# Mutating a minibinder against a bacterial acetyltransferase

The target is ribosomal-protein-alanine N-acetyltransferase from Klebsiella pneumoniae.

Target sequence: MLTIRQACPEDAPQLSAMGYASYHHHFAHLWRAADELALFLKQEYAEDALRRSLADATQHWLIAEAPSPVGFAKYSYQQRMADDGKIGTLLHKLYLMPGKTGHRYGEHIFSRRRDASKNGR

Starting binder sequence: MEEEFKVMVPPDDGPVEITVVRPEPGIVELYVGDNKIDEIDVSPNITPVELAIEVMRALIEIFVFN

Computed backbone of the complex, before any changes:
């Protein structure tokens, strides 16, 4: 059973472990400098950084469990987007735990290329 | 009024950018590029946190349990 809940400050240790593991698995290979990666991870996923983020009323984290953790997300409400003038809810990060990703989606989604003249939708 | 935002999901073959669109208060559409991949019925009065949860649920079901 998949459940999704809001994280609280007591979840900072778990969220830290999830963030380090997930980012290392999916993106660590893109970094050329190990010390820059370590600084980025500390700034984003160290326990104390997460406690501050979780205590911030404008930042929210979600944890997905089925029944063990399968992913996490961060969202915040923002008034301005990179495209100016838009106001909305922004889901900053949605990360899955290592080994949880399927890829049949990619094949299914890209099977319809015949509509080049209608790609404007 | 449409609401639009983007989510990056890291599947095995690289991150996939998801666009979330609300064409009506009770409907949420999920897109990859121009391709709609899901449509979700939601309460017209859904709160921002509830919306984020429902979007996350749909994406996990697509990317984890598909």
């Amino acid at each position: 059973m998949l459940t999704i809940r809001q994280a609280c400050p007591e979840d900072a240790p778990q969220l830290s472990a999830m963030g380090y593991a997930s980012y290392h698995h999916h993106f660590a290979h893109l970094w050329r400098a190990a010390d820059e990666l370590a600084l980025f991870l500390k700034q984003e996923y160290a326990e104390d950084a997460l406690r501050r983020s979780l205590a911030d009323a404008t930042q929210h984290w979600l944890i997905a469990e089925a029944p063990s953790p399968v992913g996490f997300a961060k969202y915040s409400y923002q008034q301005r987007m990179a495209d100016d003038g838009k106001i909305g809810t922004l889901l900053h990060k949605l990360y899955l735990m290592p080994g949880k990703t399927g890829h049949r989606y990619g094949e299914h989604i890209f099977s319809r290329r015949r509509d080049a003249s209608k790609n404007g939708r | 009024m449409e609401e639009e935002f983007k989510v990056m999901v890291p599947p095995d073959d690289g991150p996939v950018e998801i666009t979330v669109v609300r064409p009506e208060p009770g409907i949420v559409e999920l897109y990859v590029g121009d391709n709609k991949i899901d449509e979700i019925d939601v309460s017209p009065n859904i709160t921002p946190v509830e919306l984020a949860i429902e979007v996350m649920r749909a994406l996990i079901e697509i990317f984890v349990f598909n």

Every structure and every effect on binding described here comes from computation rather than experiment.

## Design 1

Problem: The binder takes proline in place of Met1 and glutamate in place of Asn35, neither of which steadily touches the target. Does this damage the interface?

Solution: No, predicted binding holds. The new residues also stay clear of the target, which may explain why, although binder Val9 and Val16 lose touch with target Leu94 and Tyr105. The starting design remains the incumbent, the best so far.

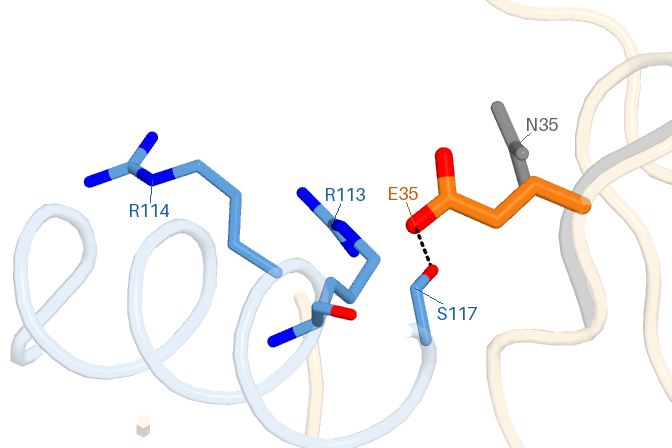
Glutamate (orange) in place of Asn35 (gray, overlaid on the new pose), with target Arg113, Arg114 and Ser117 (blue). Each close-up shows one of several predicted models, with close polar atoms joined by dashes; some don't hold up in repeat predictions, and the text doesn't count them.

## Design 2

Problem: What does glutamate in place of Asn35, a binder strand residue with no steady partner, do to affinity on its own?

Solution: Nothing meaningful; predicted affinity holds steady and the incumbent stays. Binder Ile62 picks up target Ile109, but the added charge apparently finds nothing to pair with.

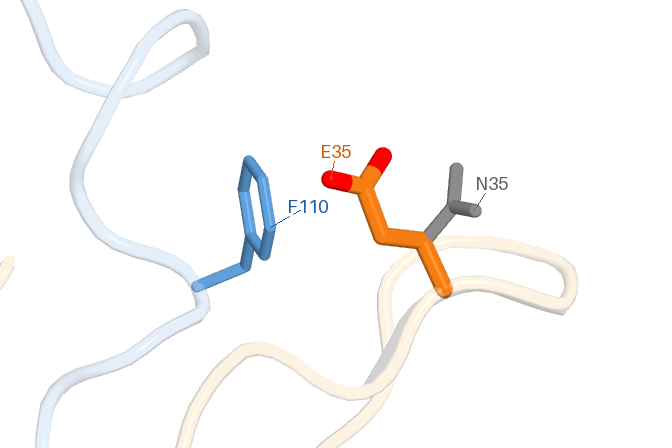
Glutamate in place of Asn35, old binder overlaid, with target Phe110.

## Design 3

Problem: The binder takes threonine in place of Asp34, arginine in place of Val55 and aspartate in place of Glu61. Only Val55, in the helix, reaches the target, grazing its Leu91. Will the binder engage more strongly?

Solution: No, far less strongly in the prediction, and the mutations are dropped. No reliable bound arrangement emerges, so the new contacts are unknown. A long, charged arginine may fit poorly beside a hydrophobic surface, but the other mutations could also be responsible.

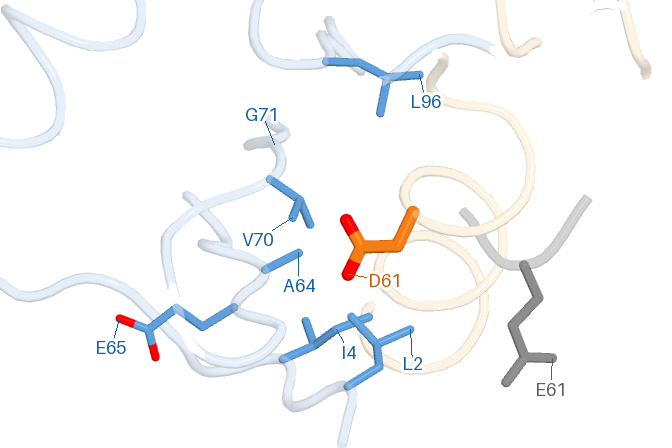
Aspartate in place of Glu61, laid onto the earlier pose, with target residues including Leu2, Ile4 and Val70.

## Design 4

Problem: Binder strand residues Asn35 and Lys36 have no lasting target contacts. Does glutamate in place of Asn35, with glutamine in place of Lys36, make a weaker binder?

Solution: No, computed binding is essentially unchanged, and neither is kept. Glu35 only brushes target Phe110 and Gln36 stays free, so charge here seems to matter little.

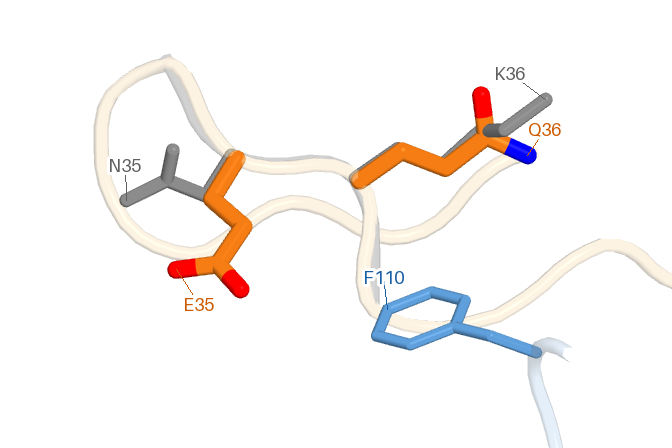
Glutamate and glutamine in place of Asn35 and Lys36, old binder overlaid, with target Phe110.

## Design 5

Problem: The binder takes methionine in place of Glu4, tyrosine in place of Val16 and glycine in place of Pro48. Glu4 has no steady partner, Val16 rests on target Tyr105, and Pro48 skims target Tyr75 and Thr89. How is the thermodynamic favourability of binding affected?

Solution: It is predicted to be unaffected, so the incumbent stays. Tyr16 keeps the same partner, while Met4 grazes target Met81 and Gly48 grazes target Tyr77 and Thr89. Such light contacts probably add little.

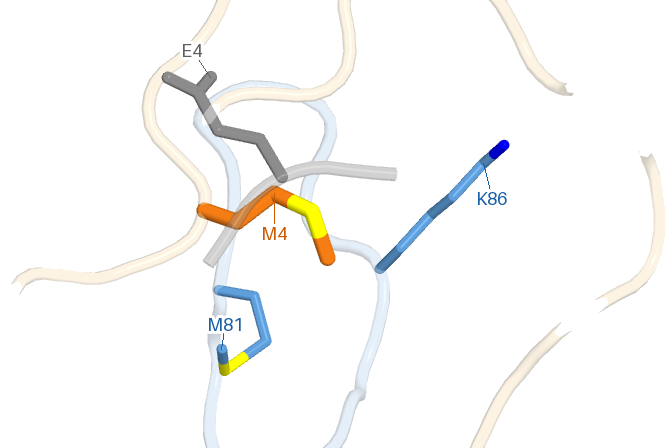
Methionine in place of Glu4, with target Met81 and Lys86.

## Design 6

Problem: The binder takes leucine in place of Glu2, glutamine in place of Lys36 and threonine in place of Val49. Only Val49, in the helix, lies against the target, at Gln6 and Tyr75. True or false: this variant binds less tightly than the incumbent.

Solution: False; it is predicted to bind more tightly and becomes the incumbent. Thr49 keeps valine's partners and hydrogen-bonds to target Tyr75 and Tyr77, while binder Leu2 and Gln36 stay free. Elsewhere, binder Glu39 gains backbone hydrogen bonds with target Arg112 and Arg114. Threonine adds a hydroxyl to a valine-like shape, which plausibly suits the tyrosines, though its contribution is not isolated.

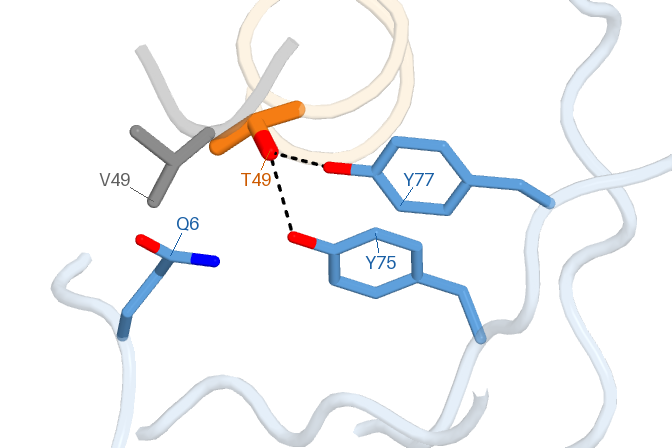
Threonine in place of Val49, with target Gln6, Tyr75 and Tyr77.

## Design 7

Problem: The binder takes proline in place of Val9, arginine in place of Glu61 and proline in place of Phe65. In the incumbent, Val9 has no steady contact, Glu61 forms salt bridges with target Arg112 and Arg114, and Phe65 leans on target Leu2 and Ala66. Does this damage the interface?

Solution: Yes, predicted binding suffers, and the set is dropped. The binder shifts, the salt bridges vanish, and Pro65 only skims the target loop from Lys100 to Gly102. Charge reversal near arginines could be responsible, as could the prolines, which lack the backbone hydrogen that strands and helices use for bonding.

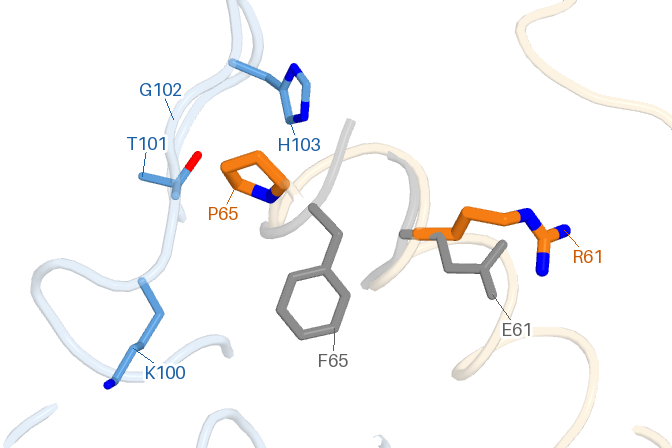
Proline and arginine in place of Phe65 and Glu61, old binder overlaid, with target Lys100 to His103.

## Design 8

Problem: Binder loop residue Asp12 has no steady target contact in the incumbent. What does alanine in place of Asp12 do to affinity?

Solution: It lowers predicted affinity and is not kept. Ala12 also lacks a partner. Binder Pro10 gains a hydrogen bond to target Thr101, while binder Glu39 and Ile40 lose their hold around target Arg114. Aspartate may help shape the loop, but the local contacts do not explain the loss.

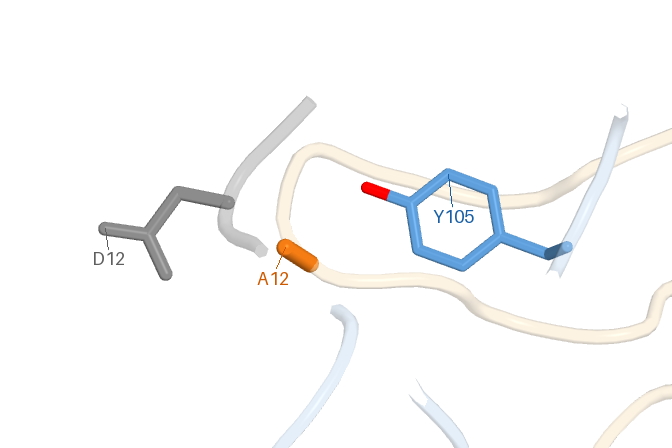
Alanine in place of Asp12, old binder overlaid, with target Tyr105.

## Design 9

Problem: Will threonine in place of Pro11, a binder loop residue without a steady partner, let the binder engage the target more strongly?

Solution: Yes, more strongly in the model, and this becomes the incumbent. Thr11 settles against target Thr101. That contact, perhaps helped by a freer backbone, seems to outweigh losing binder Pro15's contact with target Phe27 and binder Glu39's backbone bonds.

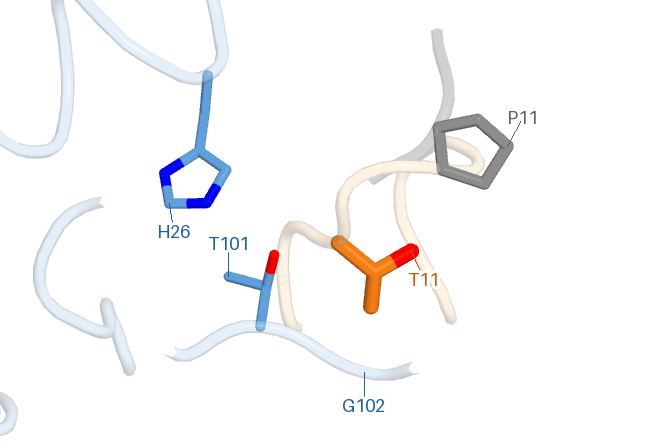
Threonine in place of Pro11, old binder overlaid, with target His26, Thr101 and Gly102.

## Design 10

Problem: Ile53, in the binder's helix, sits against target Ile4 and Leu62. Does methionine in place of Ile53 make a weaker binder?

Solution: No, predicted binding is about the same, and isoleucine stays. Met53 keeps those partners and also reaches target Arg5. Either hydrophobic side chain seems to cover this patch adequately.

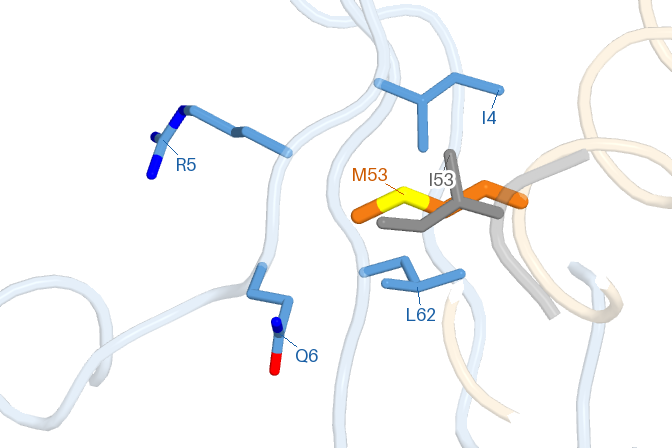
Methionine in place of Ile53, with target Ile4, Arg5, Gln6 and Leu62.

## Design 11

Problem: The binder takes alanine in place of Pro10, leucine in place of Asp12 and tryptophan in place of Glu39. Pro10 nestles among target His26, Phe27 and Tyr95, Asp12 now hydrogen-bonds to target His25 and Thr101, and Glu39 is unengaged. How is the favourability of binding affected?

Solution: It goes down in the prediction, so the incumbent stays. The binder shifts, Ala10 keeps proline's neighbours and bonds to the backbone of target Leu94, and Trp39 meets target Ala116 and Arg121. Leu12 touches target Thr101 without aspartate's hydrogen bonds. Losing those bonds or the proline ring may cost more than the new contacts repay.

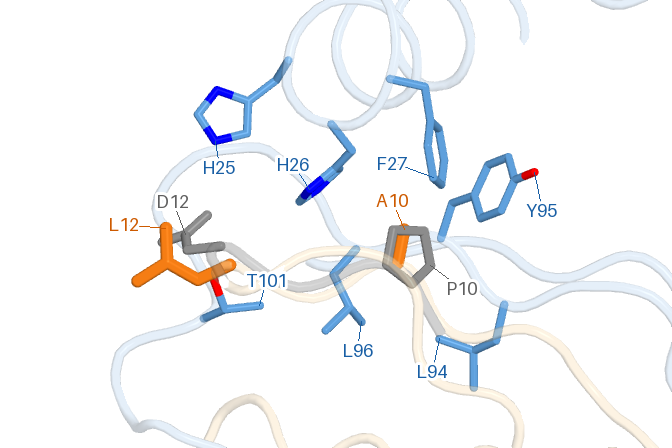
Alanine and leucine in place of Pro10 and Asp12, with target residues including His25, Phe27, Tyr95 and Thr101.

## Design 12

Problem: Binder Thr11 rests against target Thr101. True or false: with serine in place of Thr11, binding is less tight than the incumbent's.

Solution: True, it is predicted to be less tight, and threonine stays. Ser11 loses the contact. Serine keeps the hydroxyl but lacks the methyl group, suggesting that threonine's advantage over proline involves its shape as well as backbone freedom.

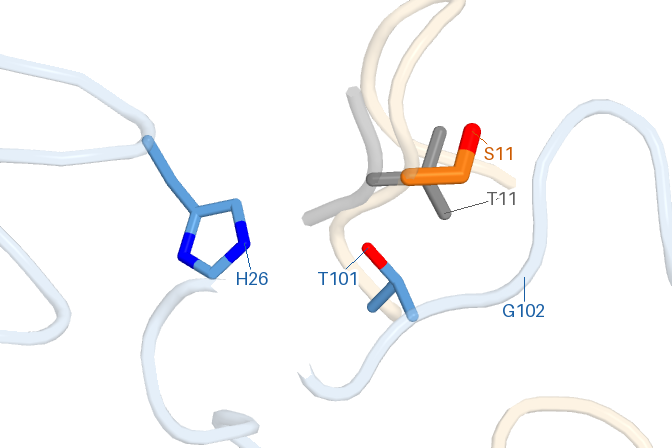
Serine in place of Thr11, with target His26, Thr101 and Gly102.

## Design 13

Problem: The binder takes proline in place of Met1, which has no steady partner, and isoleucine in place of Val9, a strand residue now touching target Leu94. Does this damage the interface?

Solution: No, it is expected to benefit binding, and both mutations are carried forward. Ile9 stays on target Leu94, Pro1 is free, and binder Ile60 gains target Val70. The larger isoleucine may fill space better. Proline's lack of effect in design 1 supports this reading without proving it.

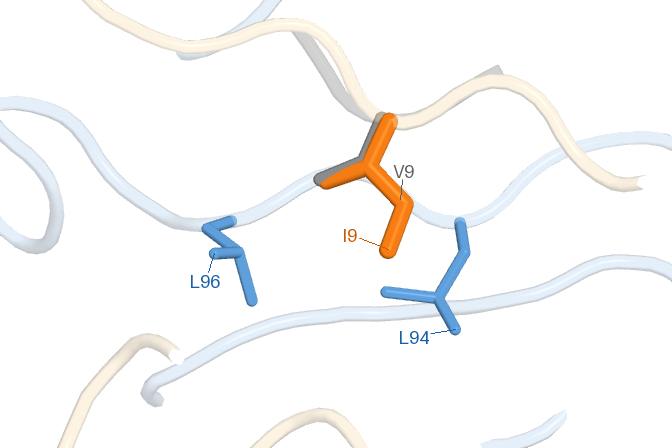
Isoleucine in place of Val9, with target Leu94 and Leu96.

## Design 14

Problem: Binder Pro1 is unengaged, while binder Thr49 touches target Gln6 and hydrogen-bonds to target Tyr75. What do methionine in place of Pro1 and glutamate in place of Thr49 do to affinity?

Solution: They lower computed affinity and are dropped. Met1 has no steady contact, and Glu49 loses the hydrogen bond and merely brushes threonine's partners. Glutamate is plausibly too long or too charged here, though position 1 may contribute.

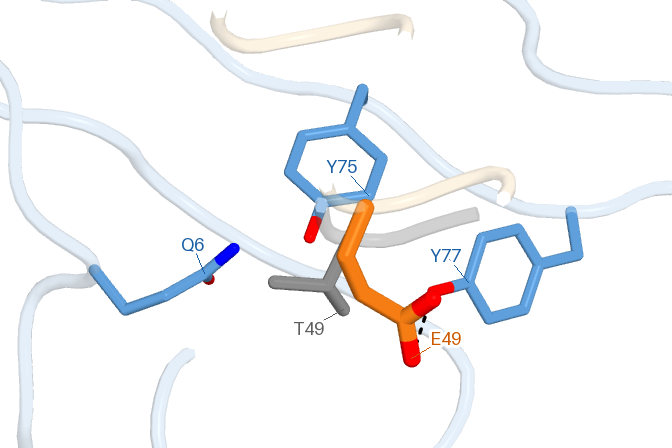
Glutamate in place of Thr49, with target Gln6, Tyr75 and Tyr77.

## Design 15

Problem: Binder Asn35 still has no steady target contact. Will glutamate in place of Asn35 let the present incumbent engage more strongly?

Solution: No, about as strongly in the model, and it is not adopted. Glu35 grazes target Phe110, whose nonpolar ring presumably offers a carboxylate little.

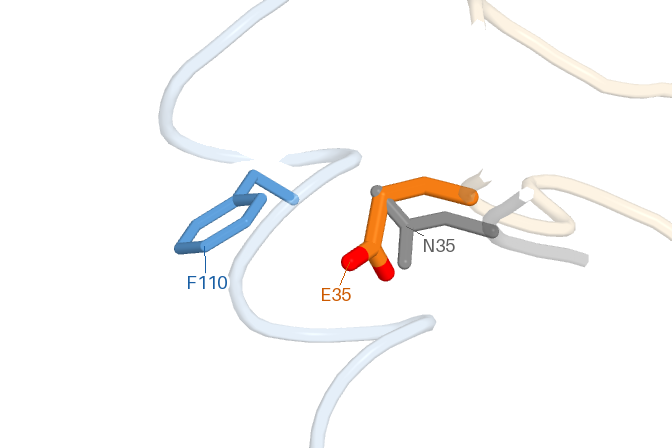
Glutamate in place of Asn35, with target Phe110.

## Design 16

Problem: Binder loop residue Asp13 touches and hydrogen-bonds to target His103. Does isoleucine in place of Asp13 make a weaker binder?

Solution: No, modelled binding hardly changes, and aspartate stays. Ile13 lies against target Tyr105 instead, apparently trading a polar contact for a hydrophobic one of similar worth.

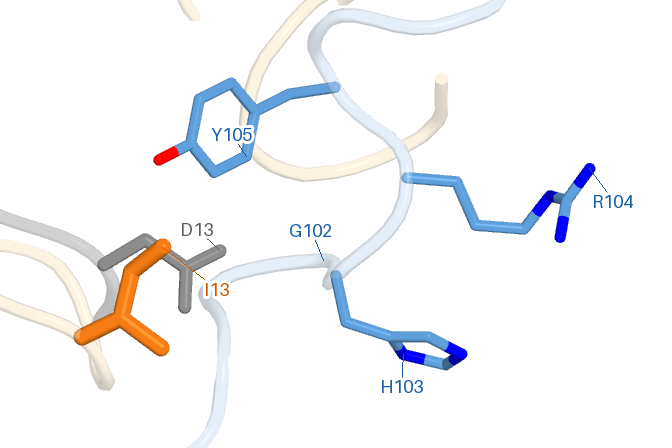
Isoleucine in place of Asp13, with target Gly102 to Tyr105.

## Design 17

Problem: Leu51, in the binder's helix, has no lasting contact with the target. How is the favourability of binding affected by phenylalanine in place of Leu51?

Solution: It is predicted to go up, making this the incumbent. Phe51 reaches target Thr89 and the binder shifts. Its Pro1 now touches target Met81, while its Leu2 meets target Arg80 and bonds backbone to backbone with Met81. The larger ring may bridge a gap and favor a position that engages the binder's N-terminus.

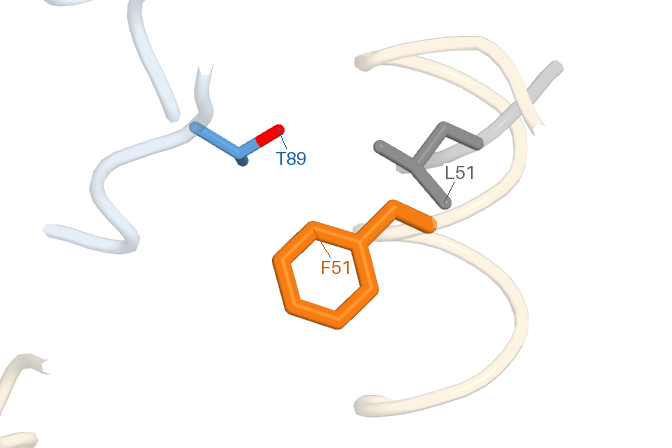
Phenylalanine in place of Leu51, with target Thr89.

## Design 18

Problem: Binder Met56 extends from the helix among target Ile4, Leu62, Ala64, Phe72, Ala73 and Leu94. True or false: with isoleucine in place of Met56, binding is less tight than the incumbent's.

Solution: True, it is predicted to be far less tight, and methionine stays. Ile56 gains target Leu91 but loses Leu62, Ala64 and Phe72, and the binder's N-terminus lets go of target Arg80 and Met81. The shorter, branched side chain probably cannot follow flexible methionine into this hydrophobic pocket.

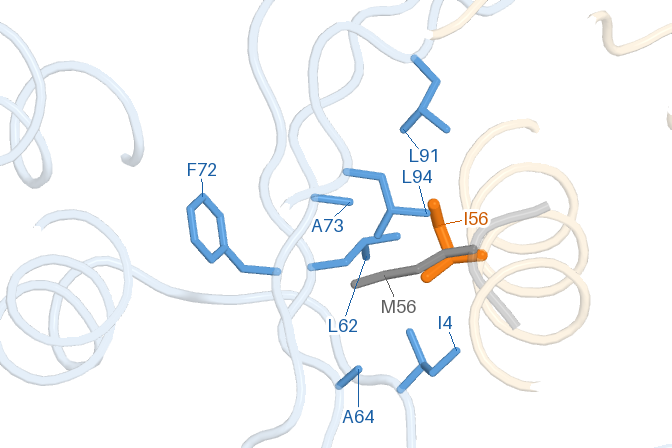
Isoleucine in place of Met56, with target residues including Ile4, Leu62, Ala64 and Phe72.

## What this target wants

The best overall is design 17, predicted to bind far better than the start. It carries Pro1, Leu2, Ile9, Thr11, Gln36, Thr49 and Phe51.

Final binder sequence: PLEEFKVMIPTDDGPVEITVVRPEPGIVELYVGDNQIDEIDVSPNITPTEFAIEVMRALIEIFVFN

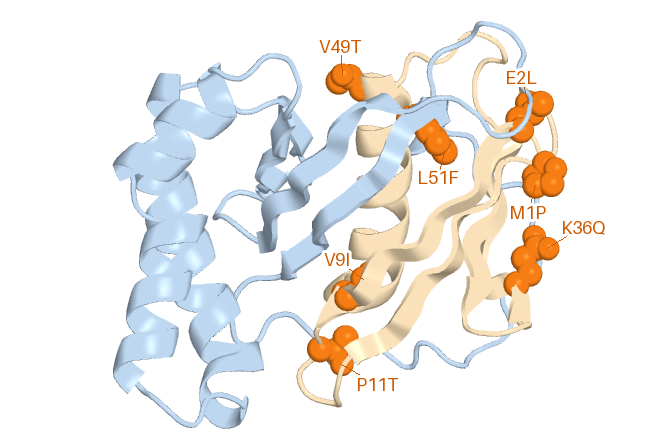
The final complex, with the target pale blue, the binder pale orange and side chains that differ from the start as orange spheres.

The predictions favor a hydrophobic helix face against the target's strands, with long, unbranched methionine at binder position 56 and isoleucine or methionine at 53. They also favor an aromatic ring at 51 beside target Thr89 and, less certainly, a compact hydroxyl side chain at 49 beside target Tyr75. Further along, binder Glu61 pairs with target Arg114, and binder Ile60 and Phe65 cover target Leu2.

On the binder's first strand and following loop, the favored pattern is a branched hydrophobic residue at 9, proline at 10 among the target's aromatic rings, threonine at 11 and aspartate at 12. Backbone hydrogen bonds from binder positions 2, 39 and 41 extend the modelled interface, while 13, 35 and 36 tolerate the substitutions tried.

The predictions argue most directly against isoleucine at binder position 56, serine at 11 and alanine at 12. Glutamate at 49, arginine at 55 or 61, and proline at 9 or 65 also look risky, though each appears only alongside other mutations.